A minibinder against the ribosome maturation factor RimP

The starting design is a 94-residue minibinder that lays its first strand along a strand of RimP from Bacillota and rests two helices against the target's helical face. The structures are computed, and every change in binding described here is a prediction rather than a measurement.

Target sequence: MSHRKVEAAVEAVAAPLAEARGLVLLDVAYRREGRRWFLQCVVDRPGGVTMDECAAFSQALDPVLAGVEGLDEDVVVEVMSPGLDRTLRNDREFDWFRGREVEVATFRPVEGRRRFVGRLEGLEDGDVVITDEEGAHRIPRDAVAKAQLYVRI

Starting design: GIVRRYKMMNEFSKILKLVIKAFVGKLKKEDEKIFFSLLEKLFNSKDKKEGIKVVEELIDFIEKEWNKGNVDEEQKILIGKAYEEYEKIKKELQ

In silico complex, binder last:
Amino acid sequence: MSHRKVEAAVEAVAAPLAEARGLVLLDVAYRREGRRWFLQCVVDRPGGVTMDECAAFSQALDPVLAGVEGLDEDVVVEVMSPGLDRTLRNDREFDWFRGREVEVATFRPVEGRRRFVGRLEGLEDGDVVITDEEGAHRIPRDAVAKAQLYVRI
Amino acid sequence: GIVRRYKMMNEFSKILKLVIKAFVGKLKKEDEKIFFSLLEKLFNSKDKKEGIKVVEELIDFIEKEWNKGNVDEEQKILIGKAYEEYEKIKKELQ
Repeated sequence: MSHRKVEAAVEAVAAPLAEARGLVLLDVAYRREGRRWFLQCVVDRPGGVTMDECAAFSQALDPVLAGVEGLDEDVVVEVMSPGLDRTLRNDREFDWFRGREVEVATFRPVEGRRRFVGRLEGLEDGDVVITDEEGAHRIPRDAVAKAQLYVRI
Repeated sequence: GIVRRYKMMNEFSKILKLVIKAFVGKLKKEDEKIFFSLLEKLFNSKDKKEGIKVVEELIDFIEKEWNKGNVDEEQKILIGKAYEEYEKIKKELQ
């Protein structure tokens, strides 16, 4: 069974569980490091998720993982919050982090630029929308090379 | 982040698999919270006697969903299989 099939099956049970606990499931990654499988779940909520909430979600996850085919019996389950400089990997994250400052790098020029830094407005018709001092910019999803939460130092 | 080994191999795991397939993602929010709470309680039961009592609570929950008309034909098949597993475990306890 492919990594993507396992990730989708986990998402199908973990996303409703997160919702029931007032959380949103932002990402699921199922990967092997050496001889061991890791299942990573990124969760968040308005106002931020606490360590206690991550721990409780982790424990509540065990029974629902029983319904997931293809999950390694010795999997290591990791539950974490998004980092301050998280790289956004899926469409729901572009909507979830609406209002945050982001840096977007593109594979090809968009409006003559390959780098945009501004306020993330979300997805509109599949385009990433960012507002900066020059206004709103629409970046085709397929042109996005990397999108990362922008952290000022 | 919280990191830990997945805990597996509970004698109730077949029942868990069947009811998860039948109901996860298909319940109203209030009912979904109750459902997840029962799953966690079952998974963490310390012995067969405690686990059977939790399955009986889960049966009561399922009967309420059934009586509301919220159960389709696929769910009925899965529920039936879960009842069969419950009966097997109950017999072994004698």

The binder's Ile2, Arg4 and Tyr6 pair through their backbones with RimP Val79, Val77 and Val75. From the binder's first helix, Ile20 touches RimP Val64 and Gly67; from its second, Phe36 sits among RimP Pro16, Leu17, Ala20 and Val64. All mutations are in the binder, and each mutant is compared with the baseline, the best design so far, initially the starting design.

When Ile20Val/Glu32Asp/Phe36Ala is introduced, predicted binding declines sharply, and no reliable complex emerges. All three side chains shrink. Glu32 only grazes RimP Pro16, so the likelier cost is the hydrophobic surface that Ile20 and Phe36 provide around RimP Val64.

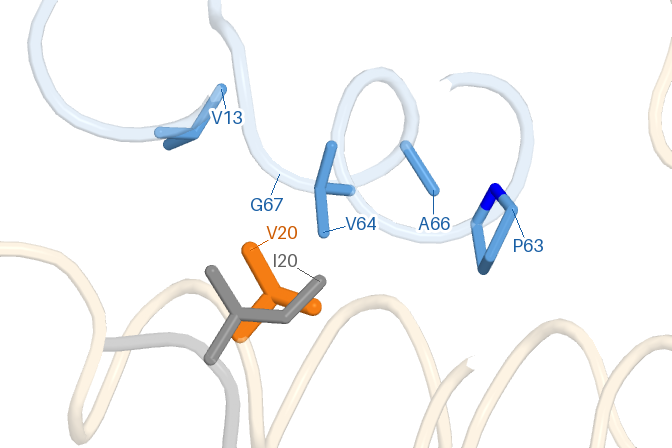
Ile20Val near RimP Val64 and Gly67, with the old side chain gray, the new one orange and target residues blue. Throughout, dashed lines are the polar contacts of just the one model drawn; a bond that most other predictions lack is treated as absent in the text.

Tyr6Ile/Phe43Lys against the baseline gives the baseline a large predicted advantage, and the mutant's placement is uncertain. Tyr6 packs on RimP Asp62, Leu65 and Val75 and hydrogen-bonds to the backbone of Asp62 and Ala66; isoleucine lacks its ring and hydroxyl. Lysine also removes the ring covering RimP Pro63.

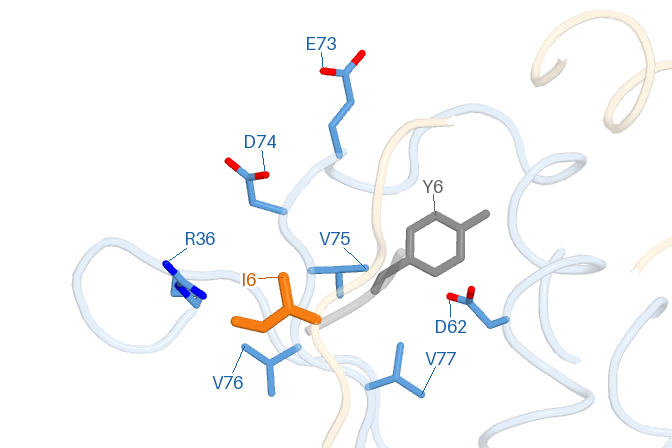
Tyr6Ile beside RimP Asp62 and Val75.

The Arg4Met/Phe43Trp mutant is predicted to bind far less avidly than the baseline, with no dependable docking. Arg4 hydrogen-bonds to RimP Ser58 and forms a salt bridge with Asp62, polar work that methionine is poorly equipped for. Tryptophan may also be too bulky at 43.

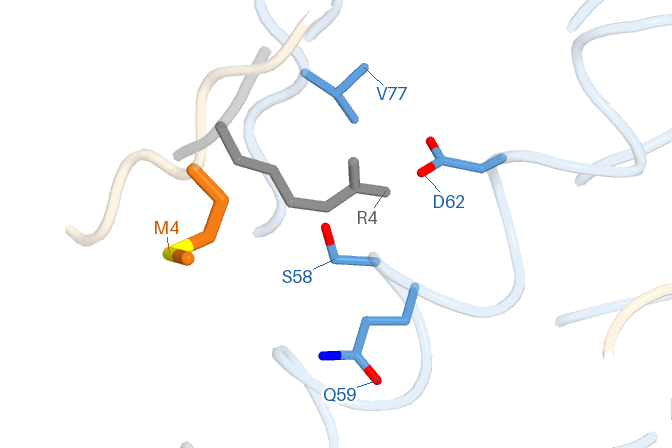
Arg4Met near RimP Ser58 and Asp62, with the mutant laid onto the earlier pose.

Should Lys29Arg/Phe36His/Leu39Lys be adopted, the target is expected to be held much more weakly. The complex is poorly defined. Arginine keeps the charge that pairs with RimP Glu19, but histidine and lysine bring polarity to the nonpolar surface around RimP Val64, a plausible cause.

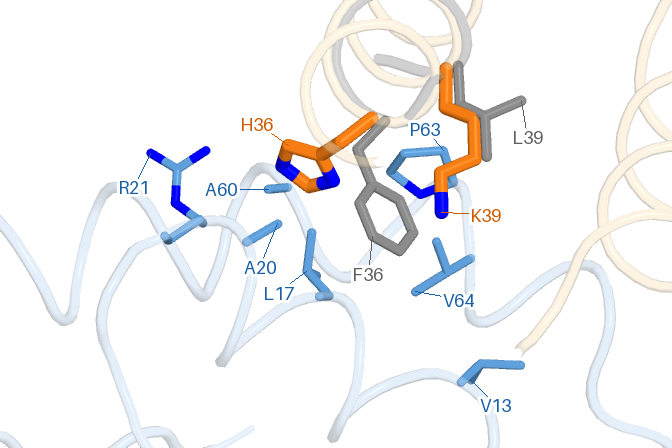
Phe36His and Leu39Lys near RimP Leu17, Pro63 and Val64, overlaid on the earlier pose.

With Lys17Asn/Phe43Lys, modelled binding falls steeply and the binder finds no settled position. Lys17 lies against RimP Ala66, which the shorter asparagine may not reach. Lysine again replaces the ring at 43, and its charge apparently brings no rescue from nearby RimP Asp62.

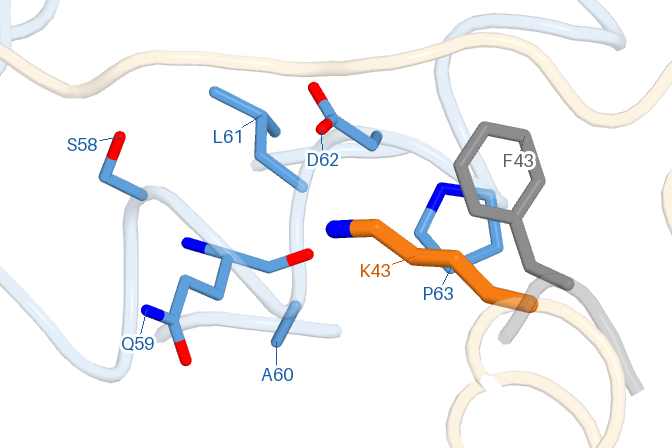
Phe43Lys beside RimP Asp62 and Pro63, superimposed on the earlier pose.

Between Arg5Met/Lys7Tyr/Ile20Val and the baseline, the prediction strongly favors the baseline. The mutant has no trustworthy placement. Methionine gives up Arg5's salt bridge to RimP Asp74, tyrosine adds bulk where Lys7 only brushes Asp62, and valine trims the side chain facing Val64. Their effects cannot be separated.

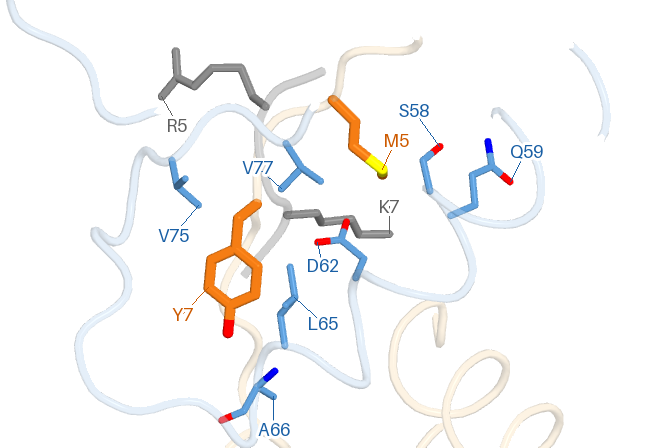
Arg5Met and Lys7Tyr near RimP Asp62, Leu65 and Val75.

The Ile2Leu/Lys33Asn/Phe36Leu mutant is expected to bind much less avidly, and its docking is unresolved. Ile2 packs on RimP Met51, Cys54, Ala55 and Ser58, and Lys33 on Ala20. Both leucines stay hydrophobic, so shape may matter: leucine favors strands less than isoleucine and covers less than phenylalanine.

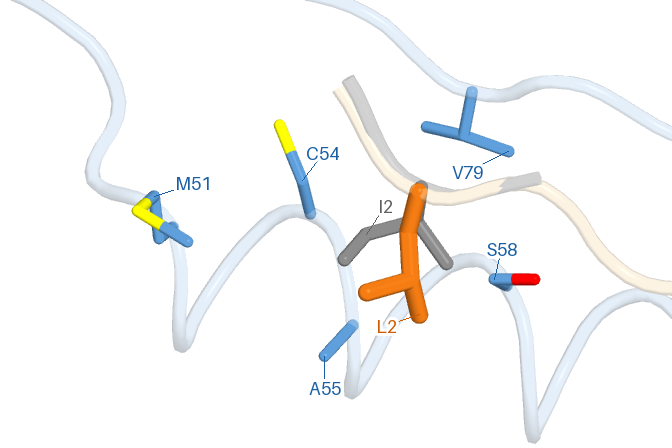
Ile2Leu among RimP Met51, Cys54, Ala55 and Ser58.

Should Lys7Leu/Met8Lys/Leu16Phe be adopted, the target is predicted to be held more tightly, and this mutant becomes the baseline. The binder's strand slips by one residue. Leu7 takes Tyr6's place against RimP Asp62, Leu65 and Val75, including the backbone pairing with Val75, while Arg5 inherits Arg4's contacts with Ser58 and Asp62. Val3 moves onto RimP Cys54, and Ile2 onto Glu78 and Met80.

Lys8 only skims RimP Asp62, whereas Met8 rested on Glu73, and Phe16 packs on Pro63, which Leu16 hardly reached. Leucine's fit to the nonpolar site may drive the shift, though no mutant isolates it.

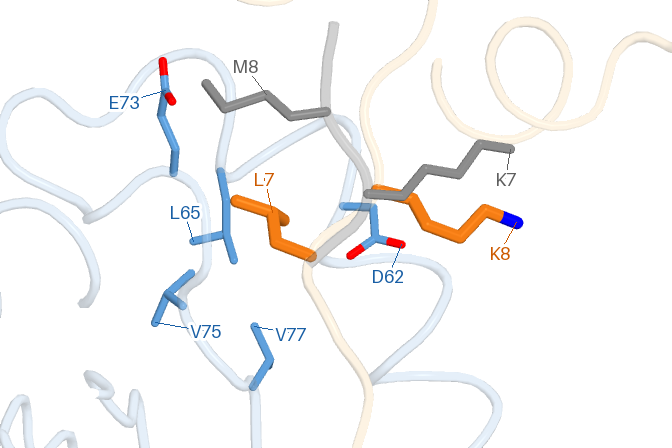
Lys7Leu and Met8Lys near RimP Asp62, Leu65, Glu73 and Val75.

When Ile2Met/Tyr6Phe/Phe36Tyr enters this baseline, computed binding drops heavily and no clear complex forms. Methionine is more flexible than the isoleucine on RimP Met80, and Tyr6, now against RimP Arg36 and Val76, loses its hydroxyl. Binder position 36 gains one, which may sit badly in its hydrophobic patch.

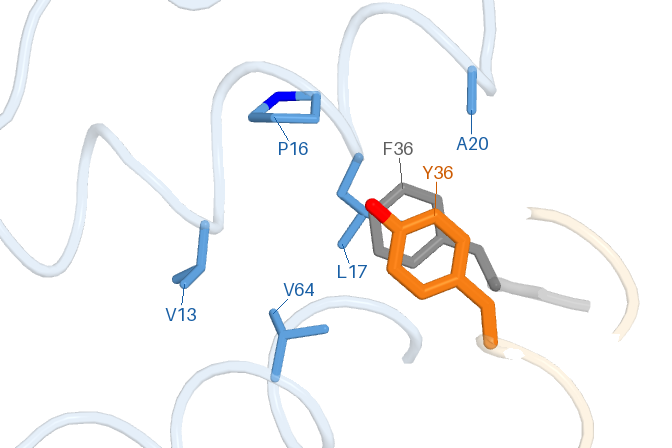
Phe36Tyr among RimP Pro16, Leu17, Ala20 and Val64.

Lys8Met/Lys17Glu/Glu32Gln versus the baseline is a wide predicted win for the baseline, with the mutant's position in doubt. Positions 8 and 32 touch the target only lightly. Lys17 packs on RimP Ala66 and Gly67, and reversing its charge near an acidic loop could be costly.

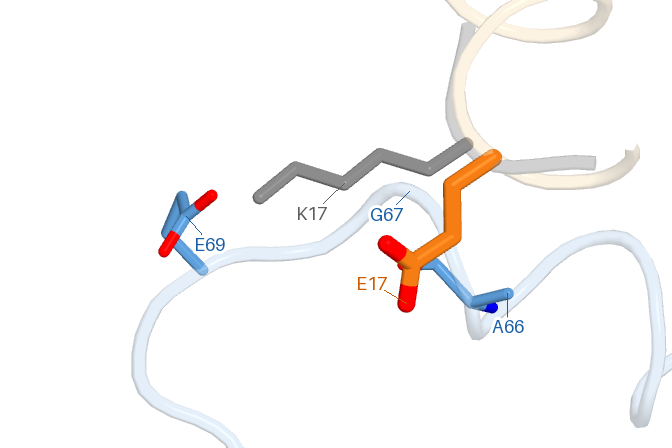
Lys17Glu near RimP Ala66, Gly67 and Glu69, laid onto the earlier pose.

The Gly1Phe/Lys8Arg/Lys33Tyr mutant is predicted to bind less avidly than the baseline. Yet Phe1 packs on RimP Val49, Thr50, Met51, Cys54 and Ser81, far more contact than glycine makes. Arg8 forms a salt bridge with RimP Asp62, and Tyr33 stays on Ala20. Arg5 loses its packing on RimP Gln59, but the contacts do not really explain the decline.

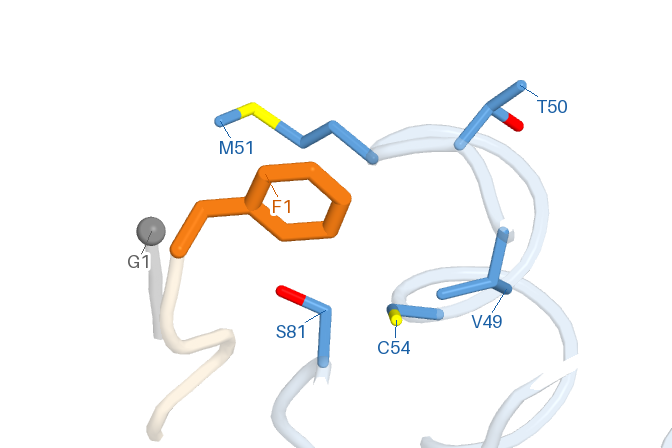
Gly1Phe beside RimP Val49, Thr50, Met51, Cys54 and Ser81.

If Gly1Asn/Arg5Pro/Phe16Tyr is adopted, the modelled hold is far weaker, with no convincing arrangement. Proline is the chief suspect: it removes Arg5's bonds to RimP Ser58 and Asp62 and lacks the backbone NH for pairing with Val77. The other mutations add polar groups near RimP Met51 and Pro63.

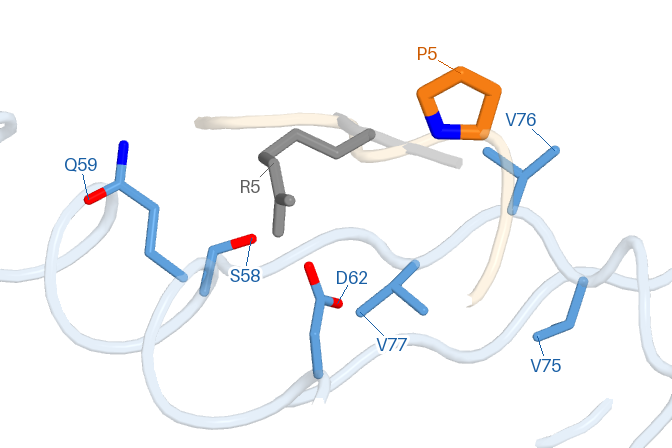
Arg5Pro near RimP Ser58, Asp62 and Val77.

Introducing Arg5Leu/Leu7Arg lowers predicted binding greatly. Swapping the two side chains leaves Leu5 just brushing RimP Val75 and Val76, and Arg7 just brushing Asp62. Both lose their backbone pairing, and Met9 leaves RimP Ala66. This suggests that the polar and nonpolar sites each need their matching chemistry.

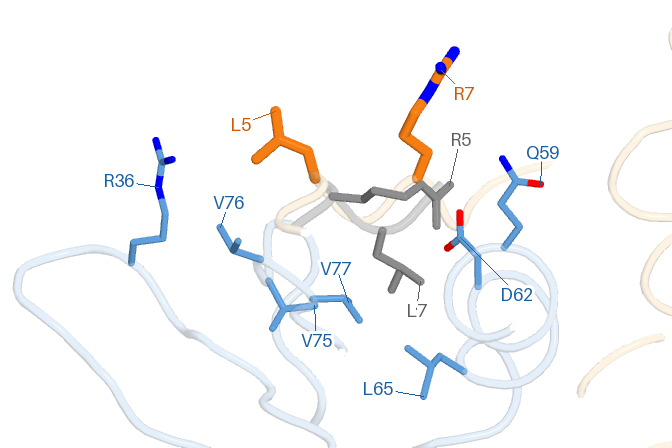
Arg5Leu and Leu7Arg near RimP Asp62, Leu65, Val75 and Val77.

Phe43Asn/Asp60Asn against the baseline gives the mutant the predicted advantage, and both mutations are kept. Asn43 still touches RimP Pro63 but leaves Asp62, which gains a hydrogen bond from Lys8's backbone. Met9 settles on RimP Asp62 and Leu65, while Lys17 loses Gly67. The smaller side chain may let its neighbors seat better. Binder position 60 has no lasting target contact, though an indirect effect is possible.

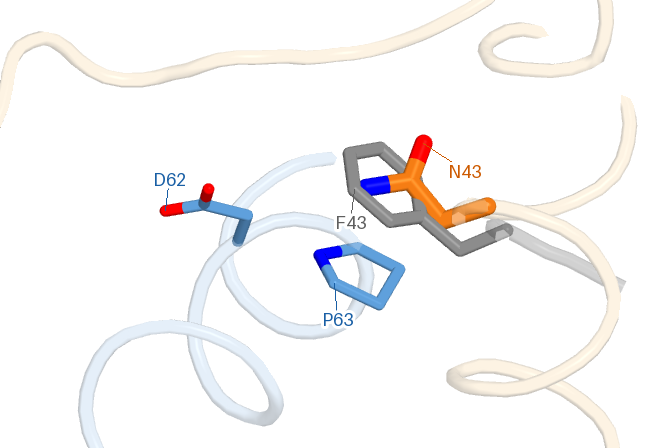
Phe43Asn beside RimP Asp62 and Pro63.

The Arg4Glu/Lys33Arg/Phe36Ile mutant is expected to bind far less avidly than this baseline, and cannot be placed reliably. Arg4 now forms a salt bridge with RimP Glu78, which glutamate would repel. Arginine is a mild change beside RimP Ala20, but isoleucine removes the ring from the neighboring patch.

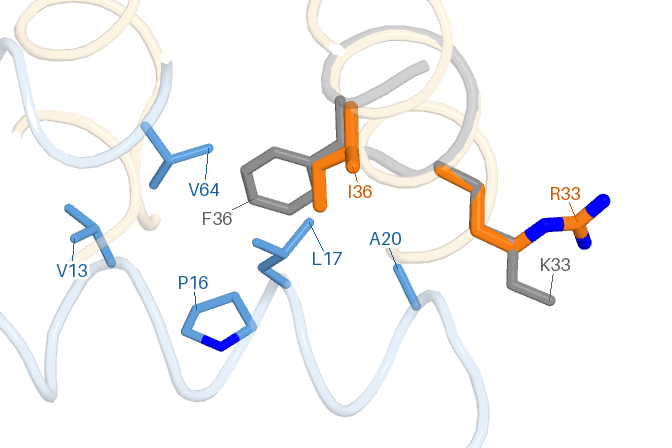
Phe36Ile and Lys33Arg near RimP Pro16, Leu17 and Ala20, overlaid on the earlier pose.

Should Tyr6Asp/Ile20Asn/Val55Ala be adopted, the target is predicted to be held more tightly, so all three carry forward. Asp6 replaces tyrosine's packing and hydrogen bond at RimP Arg36 with a salt bridge. Asn20 keeps the contact with RimP Val64 and adds hydrogen bonds to the backbone of Pro63, Val64 and Ala66, plausibly capping the end of that helix. Leu7 gains RimP Val77, Lys17 regains Gly67, and Phe16 loses Ala66. Binder position 55 makes no steady contact, and the credit cannot be divided.

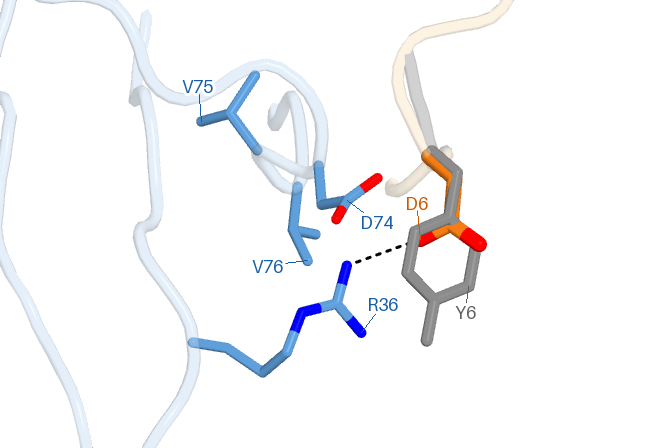
Tyr6Asp beside RimP Arg36 and Val76.

When Asn20Ala/Asn43Lys is introduced, predicted binding declines severely and the docking becomes uncertain. Alanine cannot make Asn20's side-chain hydrogen bonds, and lysine puts a long, charged group by RimP Pro63. Either could be responsible.

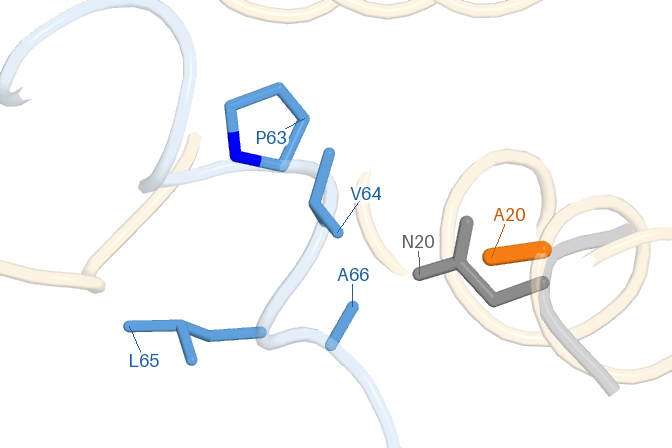
Asn20Ala near RimP Pro63, Val64 and Ala66, superimposed on the earlier pose.

Glu32Ala/Leu39Phe/Glu40Phe versus the baseline leaves the baseline far ahead in predicted binding, with no credible complex for the mutant. Glu32 contributes little contact, but Leu39 packs on RimP Pro63, and Glu40 touches RimP Ala60 and forms a salt bridge with Arg21. The rings remove that bridge and may crowd the helices.

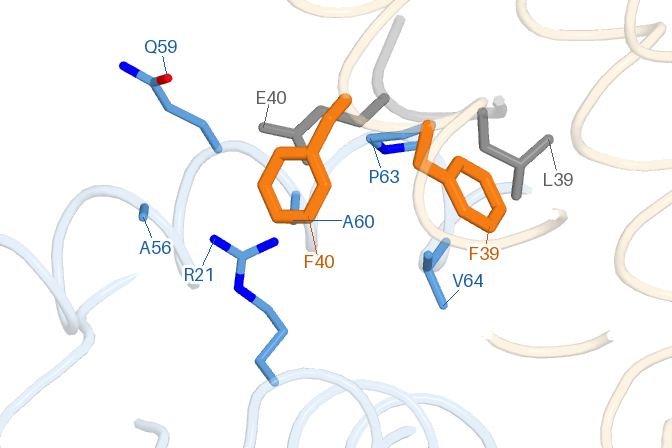
Glu40Phe and Leu39Phe near RimP Arg21, Ala60 and Pro63, laid onto the earlier pose.

The best design overall carries Tyr6Asp/Lys7Leu/Met8Lys/Leu16Phe/Ile20Asn/Phe43Asn/Val55Ala/Asp60Asn. It is predicted to bind far better than the starting design, with a confidently modelled interface.

Final design: GIVRRDLKMNEFSKIFKLVNKAFVGKLKKEDEKIFFSLLEKLNNSKDKKEGIKVAEELINFIEKEWNKGNVDEEQKILIGKAYEEYEKIKKELQ

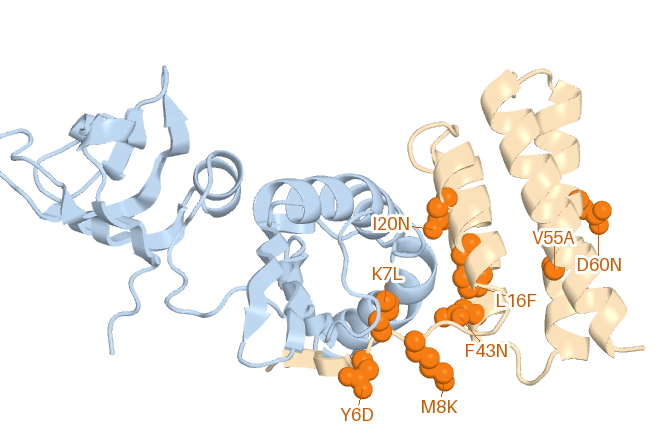
The final complex, with RimP pale blue, the binder pale orange and side chains that differ from the start as orange spheres.

The predictions favor a binder strand paired with RimP Val79, Val77 and Val75 through positions 3, 5 and 7. These want, respectively, a small hydrophobic residue at RimP Cys54, arginine for Ser58 and Asp62, and leucine against Leu65. Between them, the binder's Arg4 and Asp6 complement RimP Glu78 and Arg36.

On the binder's helices, the predictions favor phenylalanine at 36 for the hydrophobic patch, asparagine at 20 for the target's exposed backbone, and Phe16, Leu39 and a compact Asn43 around RimP Pro63. The binder's Lys29 and Glu40 pair with RimP Glu19 and Arg21.

Every mutant that replaces Phe36, Lys17 or Arg5, or puts lysine at 43, fares far worse in prediction, although always alongside other mutations. Those changes are best avoided, as are proline in the strand and like charges facing each other. Extra contacts alone, such as those at the binder's N-terminus, do not ensure better predicted binding.